The surface this binder covers belongs to a protein tyrosine phosphatase from Bacteriovorax stolpii, an enzyme of the class that removes phosphate from tyrosine; the chain shown may be one domain of it. It is mostly loop, with a prominent phenylalanine near the middle, acidic residues close by, a tyrosine towards one edge and a helix along another. The binder is a nanobody, a single antibody domain that reaches its target mainly through three loops, CDR1, CDR2 and CDR3. Structures and binding outcomes alike are computed predictions, not measurements.

Target sequence: MKKVLFVCLGNICRSPAAEGAMVHLIKQKGLEAGFLIDSAGTSGFHEGDDPDHRMIAQAKLRNILLPSKSRPLLKSDFEKFDLIVCMDKSNFSNAKRIAEDEKHAAKLRMMTDYFQNEDLKKRFHEIPDPYYGSKKDFDLVLDLVLDACEGLLKKIHE
Starting nanobody sequence: QVQLVESGGGSVQPGGSLRLSCVVSGYTFKLLAMGWFRQVPGKGLEWVSGILVEEDPTYYADSVKGRFTISQDNAKNTVYLQMNSLKPEDTAMYYCAAILYDRDKGYAYLYWGKGTQVTVSS

The predicted pose of the binder on its target:
Amino acid sequence: MKKVLFVCLGNICRSPAAEGAMVHLIKQKGLEAGFLIDSAGTSGFHEGDDPDHRMIAQAKLRNILLPSKSRPLLKSDFEKFDLIVCMDKSNFSNAKRIAEDEKHAAKLRMMTDYFQNEDLKKRFHEIPDPYYGSKKDFDLVLDLVLDACEGLLKKIHE
Amino acid sequence: QVQLVESGGGSVQPGGSLRLSCVVSGYTFKLLAMGWFRQVPGKGLEWVSGILVEEDPTYYADSVKGRFTISQDNAKNTVYLQMNSLKPEDTAMYYCAAILYDRDKGYAYLYWGKGTQVTVSS
Repeated sequence: MKKVLFVCLGNICRSPAAEGAMVHLIKQKGLEAGFLIDSAGTSGFHEGDDPDHRMIAQAKLRNILLPSKSRPLLKSDFEKFDLIVCMDKSNFSNAKRIAEDEKHAAKLRMMTDYFQNEDLKKRFHEIPDPYYGSKKDFDLVLDLVLDACEGLLKKIHE
Repeated sequence: QVQLVESGGGSVQPGGSLRLSCVVSGYTFKLLAMGWFRQVPGKGLEWVSGILVEEDPTYYADSVKGRFTISQDNAKNTVYLQMNSLKPEDTAMYYCAAILYDRDKGYAYLYWGKGTQVTVSS
């Protein structure tokens, strides 16, 4: 079983979208029994909240469910999960501060490292934060995380 | 430059109380949230509590719910953490944190203070 945790700042936009996208992809391929997928935030400022309603709305148009509740990234997550995938460089840096040692820090990854689409690799070095954006920014996040989840699954699936 | 200045730390016996404060200054970005993390020596940073500046909802780690109360004074850009019923496991360096929006980059950033020590022992 492979255990993957997606991380952004508040765990209401980008990391719930990545979690939902990964679960959706795994289900389409009939691989549910092989994976545990979750998400968390580098902060707890939204703990207990549903994903942002705008992210939920855009994900629903693609038949992707975002059932998660926001929670902070914990030290114990570095023991539980095999990979901890961060949406931007700030998320990565802050997750590294929560990690206790090099063994934990070695589990950290950047979401953008998993892009399959060559144009996305060139244009995006972080998954942008859509919170202060429009409908197009939320839709963009879904495009990016779907492409990256394809690459991630390819890399971690036997 | 952004500055977060904590105060109110100290030593107290189990069952006692302390009140931490943090003043956020020097920003030209929008202040979105303020809160606290803590770190026990030799361990990683742990989320404690937070408050959203404009809407005033509060958030707490399970380990402190019912014992700690976060509040703010928006006129002074100050966050407070009232810590009651303190336990030895609450001993840590407490760091103020703030989320500031950088309009030029289009991202929010998490900033940290230098910390204030809280020690709970007999």

Residues are numbered sequentially along each chain, so nanobody positions may not match antibody schemes.

In the starting model, binder residues Ala33 (CDR1), Leu52 (CDR2), Ile99 (CDR3) and the framework residue Trp47 gather around target Phe45. Binder Tyr59, in CDR2, rests on the same phenylalanine, hydrogen-bonds to its backbone and also to target Asp49. On the tyrosine side, binder Leu32 and Tyr101 meet target Tyr132, while Tyr107 reaches target Glu126 and Pro128. Framework residues Leu45 and Trp112 sit against the helix at target Arg97. This design is the first reference, and each candidate below is compared with the reference of its moment.

## Candidate 1: Pro57Arg

Taken on its own, Pro57Arg is predicted to be roughly binding-neutral, and the reference stays as it is. Pro57 lies in CDR2 and has no steady contact with the target. Arginine there forms a salt bridge with target Asp49, and binder Leu110 also comes to rest on target Leu9. Opposite charges suit each other, yet the added contacts bring no predicted gain, and the model does not show why.

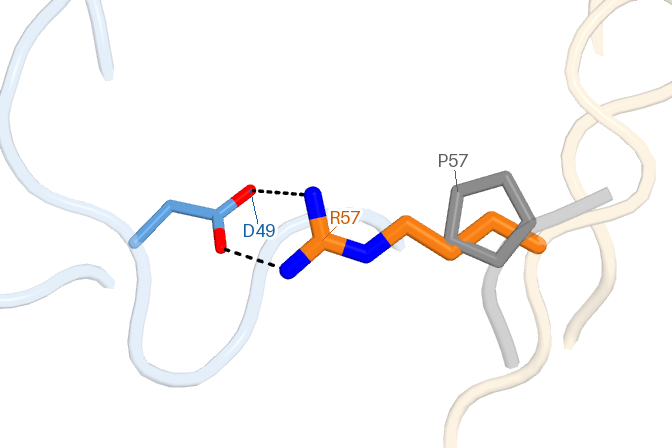
Pro57Arg beside target Asp49, with the old side chain in gray, the new one in orange and the target residue in blue. These views use one predicted model apiece and draw its polar contacts as dashes; the text counts only contacts that most of the models share.

## Candidate 2: Leu32Phe, Leu52Glu and Ile99Ser

With Leu32Phe, Leu52Glu and Ile99Ser, the binder is predicted to hold the target far less firmly, so none of the three is kept. In the reference, Leu32 lies against target Tyr132, Leu52 against Phe45, and Ile99 against Leu9 and Phe45. The new complex is not modelled clearly enough to read replacement contacts. One likely factor is polarity: glutamate and serine put charged or polar groups where greasy side chains had faced Phe45. The three changes cannot be separated.

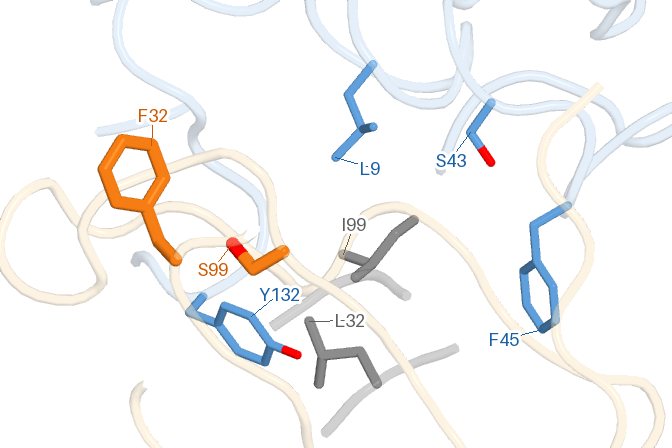
Ile99Ser and Leu32Phe, drawn with target Leu9, Ser43, Phe45 and Tyr132.

## Candidate 3: Met34Pro, Leu52Ile and Ile99Leu

The predicted verdict on Met34Pro, Leu52Ile and Ile99Leu is sharply reduced binding, and the reference stands. Met34, in CDR1, only grazes target Phe45, while Leu52 and Ile99 press on it more fully. Again the modelled pose is too uncertain to show what the new residues do. Leu52Ile and Ile99Leu keep the greasy character of their positions, whereas proline stiffens the backbone, which may matter within a binding loop. That remains a suspicion, since no candidate tests these changes singly.

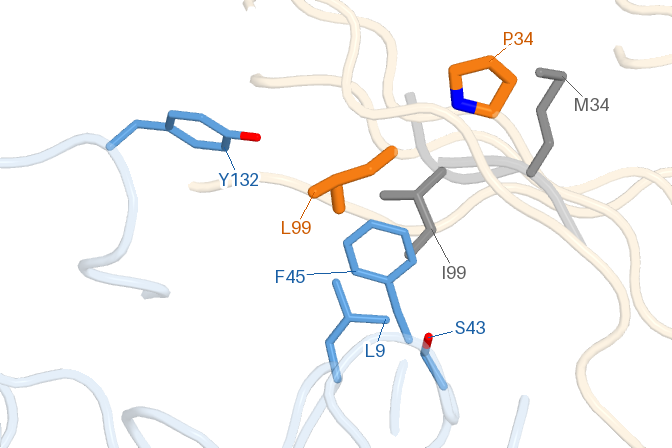
Ile99Leu and Met34Pro, drawn with target Leu9, Ser43, Phe45 and Tyr132.

## Candidate 4: Gly35Gln, Tyr59Glu and Gly106Asp

Taken together, Gly35Gln, Tyr59Glu and Gly106Asp appear, in prediction, to disfavor binding strongly, and they are dropped. Gly35, at the end of CDR1, grazes target Phe45, and Gly106, in CDR3, grazes target Asp129. Tyr59 does much more, lying across Phe45, His46 and Glu47 and hydrogen-bonding to Asp49. No dependable contacts can be read for the replacements. Charge offers a plausible partial reason: glutamate at 59 would face target Glu47 and Asp49, and aspartate at 106 would face Asp129, all acidic.

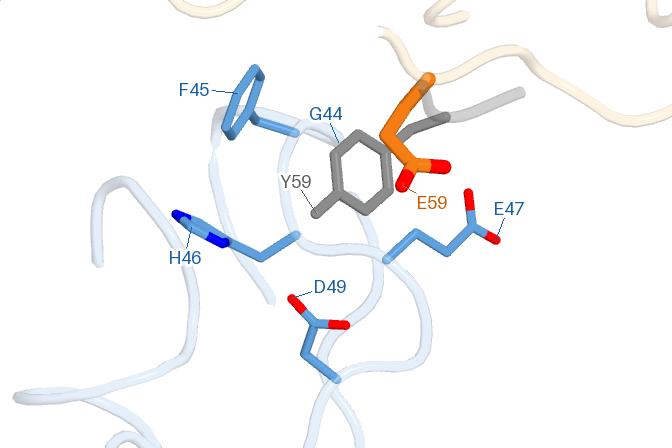
Tyr59Glu, drawn with target Gly44, Phe45, His46, Glu47 and Asp49.

## Candidate 5: Leu32Ile, Met34Arg and Tyr107Asn

With Leu32Ile, Met34Arg and Tyr107Asn, the binder is predicted to hold the target more firmly, and all three changes are carried into the new reference. Ile32 still rests on target Tyr132, and Arg34 still only grazes Phe45. The clearest shift is in CDR3, where Tyr107 gives up its hydrogen bond to target Glu126 and its packing on Pro128, and Asn107 hydrogen-bonds to the backbone of Asp129 instead. Trp47 loses its packing on Phe45. The smaller, polar asparagine may fit this acidic loop well, but the gain belongs to the set.

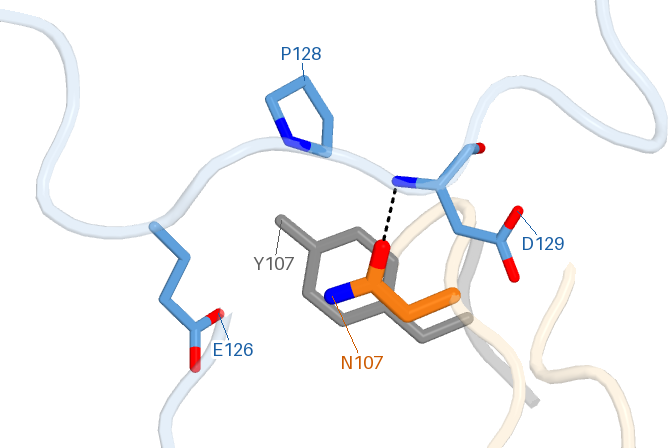
Tyr107Asn, drawn with target Glu126, Pro128 and Asp129.

## Candidate 6: Ala33Gly

The predicted verdict on Ala33Gly is improved binding, and glycine at 33 joins the reference. Ala33, in CDR1, packs against target Phe45; Gly33, with no side chain, merely grazes it. Elsewhere, Trp47 regains its packing on Phe45, and Leu110 settles against target Asn94. A likely reading is that the smaller residue leaves room for Trp47, a much larger aromatic partner for the phenylalanine.

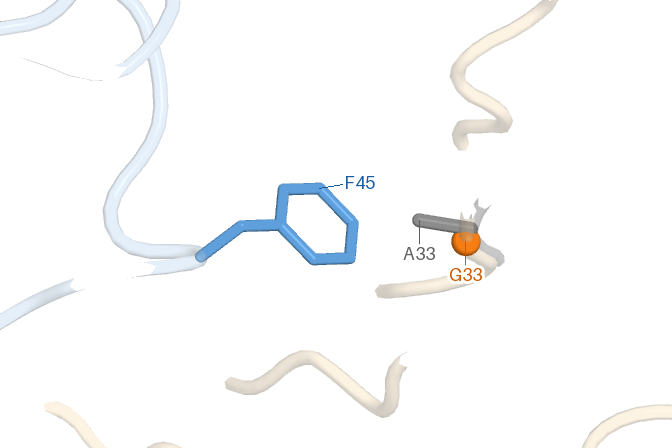
Ala33Gly beside target Phe45.

## Candidate 7: Ile51Leu

Taken on its own, Ile51Leu appears, in prediction, to disfavor binding strongly, so Ile51 stays. This CDR2 residue just touches target Phe45, and leucine does the same. The only other recorded difference is that binder Asp62 no longer sits close to target Glu47, which should relieve a repulsion between like charges. The contacts therefore do not explain the large loss. Isoleucine and leucine are equally greasy but differently shaped, so the cause may lie in how the loop packs within the nanobody.

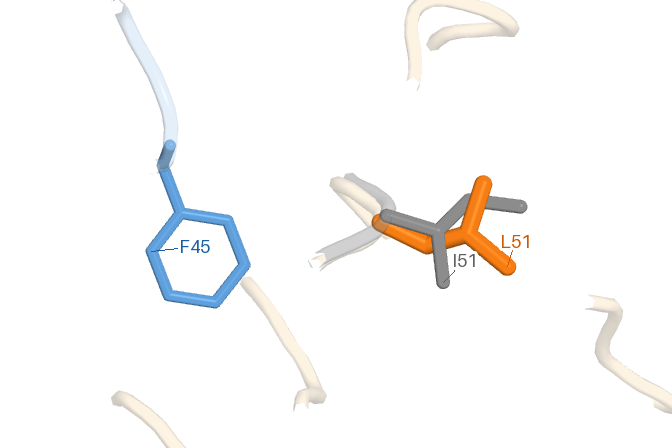
Ile51Leu beside target Phe45.

## Candidate 8: Tyr59Lys, Tyr101Leu and Leu110Ile

With Tyr59Lys, Tyr101Leu and Leu110Ile, the binder is predicted to hold the target far less firmly, and the reference is unchanged. Lys59 still lies along target Phe45, His46 and Glu47, gains a salt bridge with Asp49 and hydrogen-bonds to the backbone of Glu47, but the tyrosine's hydrogen bond to the backbone of Phe45 is gone. Leu101 keeps contact with Tyr132, and Ile110 adds Thr42 to its neighbors. Trp47 drops away from Phe45. Both tyrosine replacements remove an aromatic ring, a possible cost that the new charge pairing does not cover.

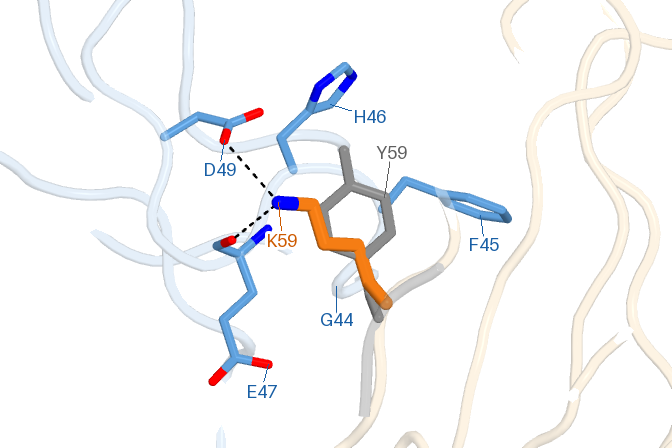
Tyr59Lys, drawn with target Gly44, Phe45, His46, Glu47 and Asp49.

## Candidate 9: Gly35Trp

The predicted verdict on Gly35Trp is sharply reduced binding, and Gly35 remains. The glycine barely reaches target Phe45, and no trustworthy arrangement emerges for the tryptophan. Size is the natural suspect, because the change puts the largest of the standard side chains where there was none. Since this is a single change, the predicted loss does belong to position 35.

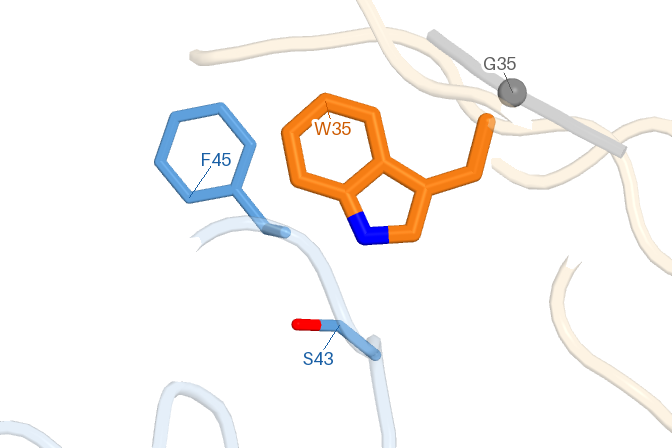
Gly35Trp, drawn with target Ser43 and Phe45.

## Candidate 10: Tyr109Thr

Taken on its own, Tyr109Thr is predicted to be close to binding-neutral, and the reference keeps its tyrosine. Tyr109, in CDR3, rests on target Ser90, and the smaller threonine does too. Asn107 also picks up a hydrogen bond to target Glu126. With the local contact preserved, it is reasonable that little changes; the tyrosine ring does not seem essential here.

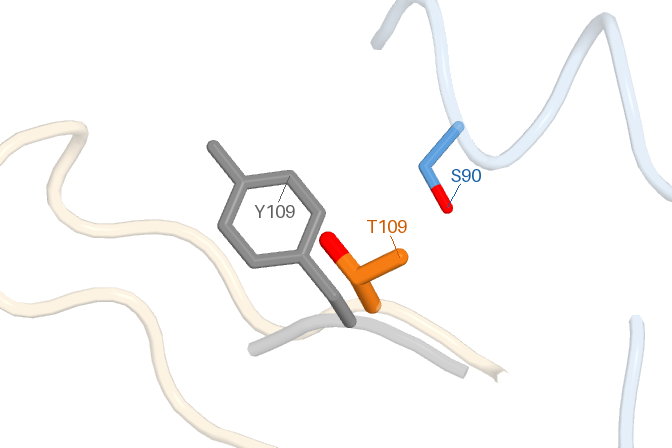
Tyr109Thr beside target Ser90.

## Candidate 11: Ile32Phe, Gly33Val and Tyr59Thr

With Ile32Phe, Gly33Val and Tyr59Thr, the binder is predicted to hold the target far less firmly, and none of these changes is adopted. Phe32 stays on target Tyr132, and Val33 now packs on Phe45. Thr59, however, keeps only its contact with Phe45, losing His46, Glu47 and both of the tyrosine's hydrogen bonds. Leu45 also leaves Arg97, and Trp47 leaves Pro72. Threonine is probably too short to span what tyrosine covers, although the other two changes may share in the loss.

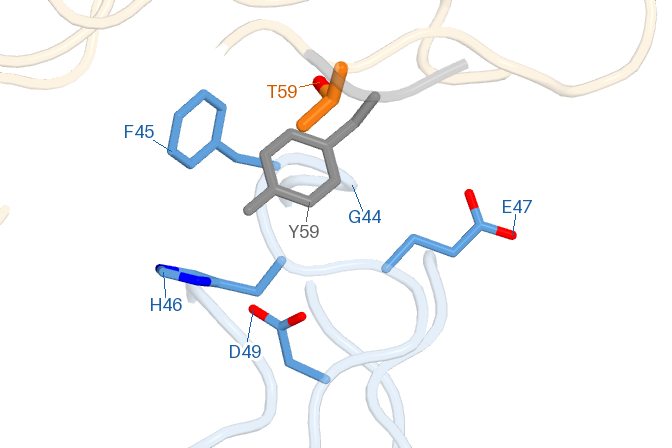
Tyr59Thr, drawn with target Gly44, Phe45, His46, Glu47 and Asp49.

## Candidate 12: Gly35Arg, Ile51Gly and Tyr59Asn

The predicted verdict on Gly35Arg, Ile51Gly and Tyr59Asn is sharply reduced binding, and the reference holds. Gly35 and Ile51 only brush target Phe45, while Tyr59 anchors the stretch from Phe45 to Asp49. The new side chains have no reliably modelled contacts. The set adds bulk at 35 and removes it at 51 and 59, so a poorer fit is likely, but the share of each change is unknown.

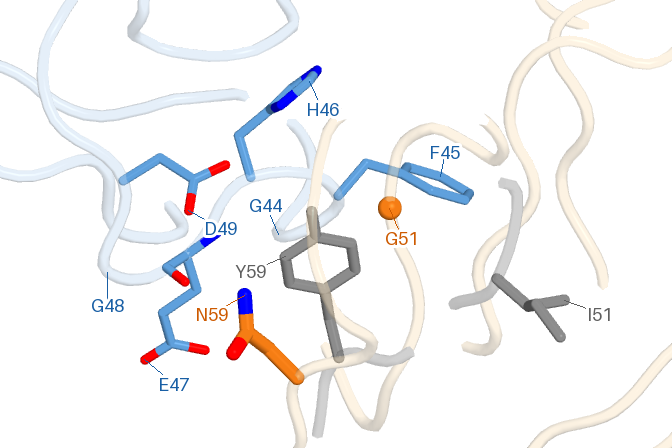
Tyr59Asn and Ile51Gly laid onto the earlier design's pose, with target Gly44, Phe45, His46, Glu47, Gly48 and Asp49.

## Candidate 13: Arg34Lys, Gly106Met and Asn107Gln

Taken together, Arg34Lys, Gly106Met and Asn107Gln appear, in prediction, to favor binding, and all three enter the reference. Lys34 grazes target Phe45 much as arginine did. In CDR3, Met106 packs on target Asp137 and shares a backbone-to-backbone hydrogen bond with Asp129. Gln107 lies against Asp88 and hydrogen-bonds to the backbone of Ile127. Tyr101 gains packing on Asp129 and a hydrogen bond to its backbone, while Tyr109 leaves Ser90 and Asp62 moves away from Glu47. The longer side chains at 106 and 107 probably extend the loop's reach, though the changes are not tested apart.

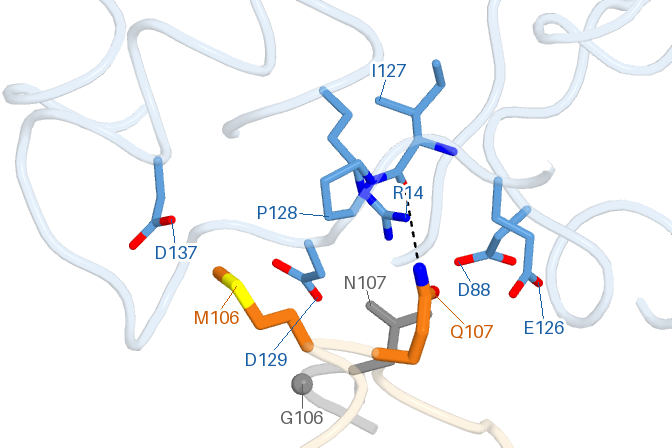
Asn107Gln and Gly106Met, drawn with target Arg14, Asp88, Glu126, Ile127, Pro128, Asp129 and Asp137.

## Candidate 14: Ile32Asn, Ile99Glu and Ala108Gly

With Ile32Asn, Ile99Glu and Ala108Gly, the binder is predicted to hold the target less firmly, and the reference is kept. Asn32 trades packing on target Tyr132 for a hydrogen bond to it. Glu99 still touches Leu9 and Phe45 and adds hydrogen bonds to Ser43 and His46. Gly108 only skims the surface, as alanine did. Trp47 loses its packing on Ser43 and Phe45, and Gln107 leaves Asp88. Placing a charge beside greasy Leu9 and Phe45 may cost more than the new hydrogen bonds return.

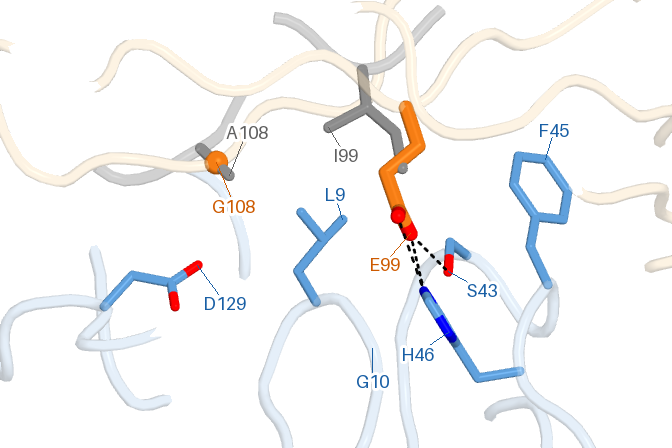
Ile99Glu and Ala108Gly, drawn with target Leu9, Gly10, Ser43, Phe45, His46 and Asp129.

## Candidate 15: Gly35Val

The predicted verdict on Gly35Val is sharply reduced binding, and glycine stays at 35. Here the model does show the new contact: Val35 packs directly on target Phe45, where the glycine only grazes it. At the same time, Trp47 loses its own packing on that phenylalanine. Even a modest side chain at 35 seems to take space that Trp47 needs.

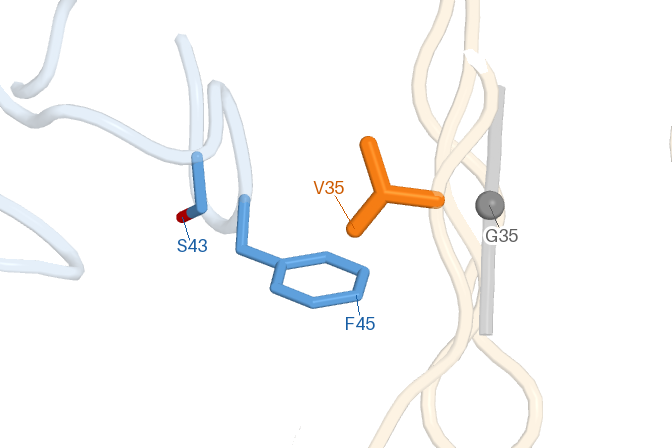
Gly35Val, drawn with target Ser43 and Phe45.

## Candidate 16: Gly33Leu, Ala108Ile and Tyr109Met

Taken together, Gly33Leu, Ala108Ile and Tyr109Met appear, in prediction, to disfavor binding, and they are set aside. The candidate gains much: Leu33 packs on target Phe45, Ile108 spreads over Leu9, Asp129, Tyr131 and Tyr132, and Met109 rests on Ser90. The backbone of Leu110 hydrogen-bonds to Ser90 and Asn94, and that of Gly113 to Arg97. In exchange, Leu45 leaves Arg97, Trp47 leaves Ser43 and Tyr59 leaves His46. Added bulk may shift the domain off its better footing, but the contacts alone do not settle the matter.

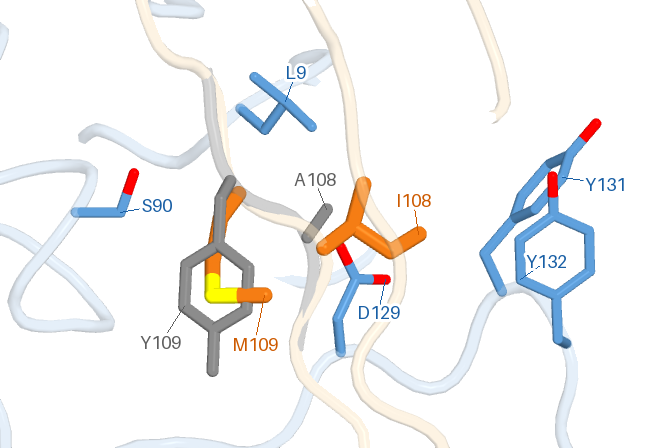
Ala108Ile and Tyr109Met, drawn with target Leu9, Ser90, Asp129, Tyr131 and Tyr132.

## Candidate 17: Gly35Lys, Ile99Ala and Tyr101Phe

With Gly35Lys, Ile99Ala and Tyr101Phe, the binder is predicted to hold the target far less firmly, and the reference remains. Ile99 sits against target Leu9 and Phe45; Tyr101 packs on Asp129 and Tyr132 and hydrogen-bonds to the backbone of Asp129. The changed complex is too poorly defined for its contacts to be trusted. Phenylalanine lacks the hydroxyl needed for that hydrogen bond, which may contribute, alongside the smaller alanine and the bulk at 35.

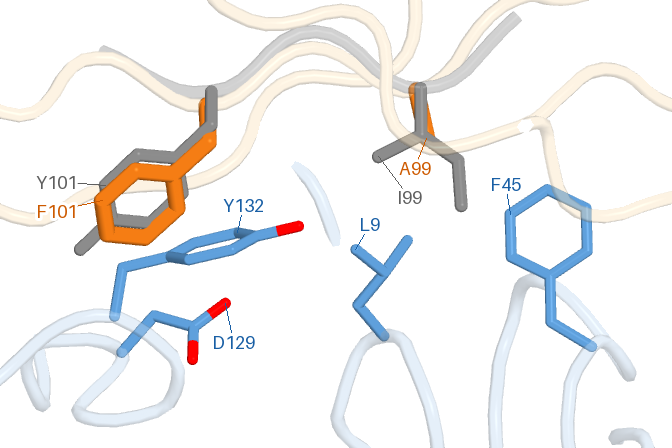
Tyr101Phe and Ile99Ala, drawn with target Leu9, Phe45, Asp129 and Tyr132.

## Candidate 18: Ile32Tyr, Met106Gln and Ala108Gly

The predicted verdict on Ile32Tyr, Met106Gln and Ala108Gly is essentially unchanged binding, and the reference is not replaced. Tyr32 keeps its packing on target Tyr132, adds Tyr131 and hydrogen-bonds to Tyr131 and His46. Gln106 retains the backbone hydrogen bond with Asp129 and swaps packing on Asp137 for a hydrogen bond to it. Gly108 still only skims its neighbors. Polar contacts seem able to stand in for greasy ones here, with no net gain predicted for the set.

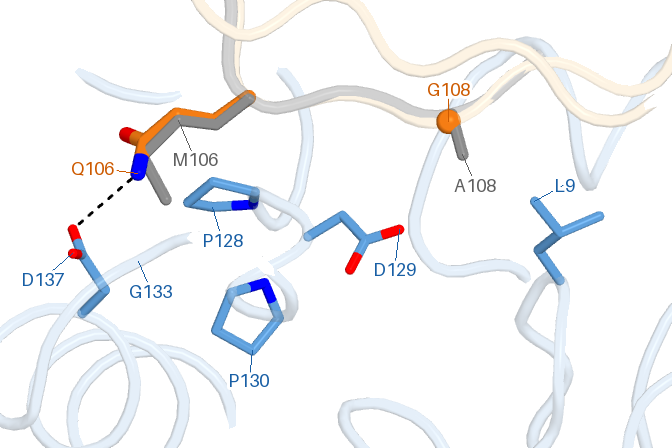
Met106Gln and Ala108Gly, drawn with target Leu9, Pro128, Asp129, Pro130, Gly133 and Asp137.

## The best design and what the target wants

The best predicted design is the reference set by candidate 13. Relative to the start it carries Leu32Ile, Ala33Gly, Met34Lys, Gly106Met and Tyr107Gln, and its predicted binding is far better.

Final nanobody sequence: QVQLVESGGGSVQPGGSLRLSCVVSGYTFKLIGKGWFRQVPGKGLEWVSGILVEEDPTYYADSVKGRFTISQDNAKNTVYLQMNSLKPEDTAMYYCAAILYDRDKMQAYLYWGKGTQVTVSS

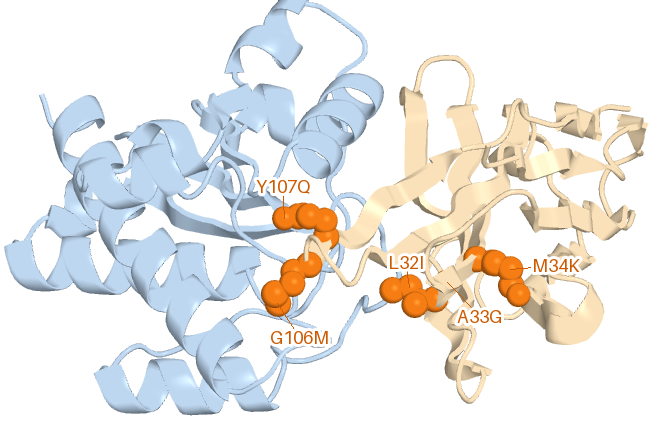
The whole final complex, with the target in pale blue, the binder in pale orange and the side chains that differ from the start as orange spheres.

The predictions favor a binder that surrounds target Phe45 with greasy and aromatic side chains while leaving Trp47 room to reach it. Gly35 is the firmest lesson: tryptophan and valine each fail alone, and every set with a larger residue there fails too. Glycine at 33 helps on its own, and the sets that put valine or leucine there do worse. Ile51 should stay, since even leucine is predicted to cost a great deal.

Other anchors are likely but less certain, because their changes always come in groups. Tyr59 should remain a tyrosine, able to cover Phe45 and His46 and to hydrogen-bond to Asp49; no set that replaces it succeeds. Leu52 and Ile99 are best left as greasy residues beside Phe45, and Tyr101 as the tyrosine that meets Asp129 and Tyr132. At 32, isoleucine suits Tyr132, and tyrosine appears tolerable.

Around target Asp129 and Asp137, the favored CDR3 carries a longer, uncharged side chain at 106 and a polar one at 107. Aspartate at 106 appears only in a failing set, and its charge gives further reason for caution. Positions 57 and 109 look forgiving: the single changes to arginine and threonine make little predicted difference. Above all, added contacts are a poor guide by themselves, since several candidates gain them near Phe45 or Asp49 and are still predicted to bind less well.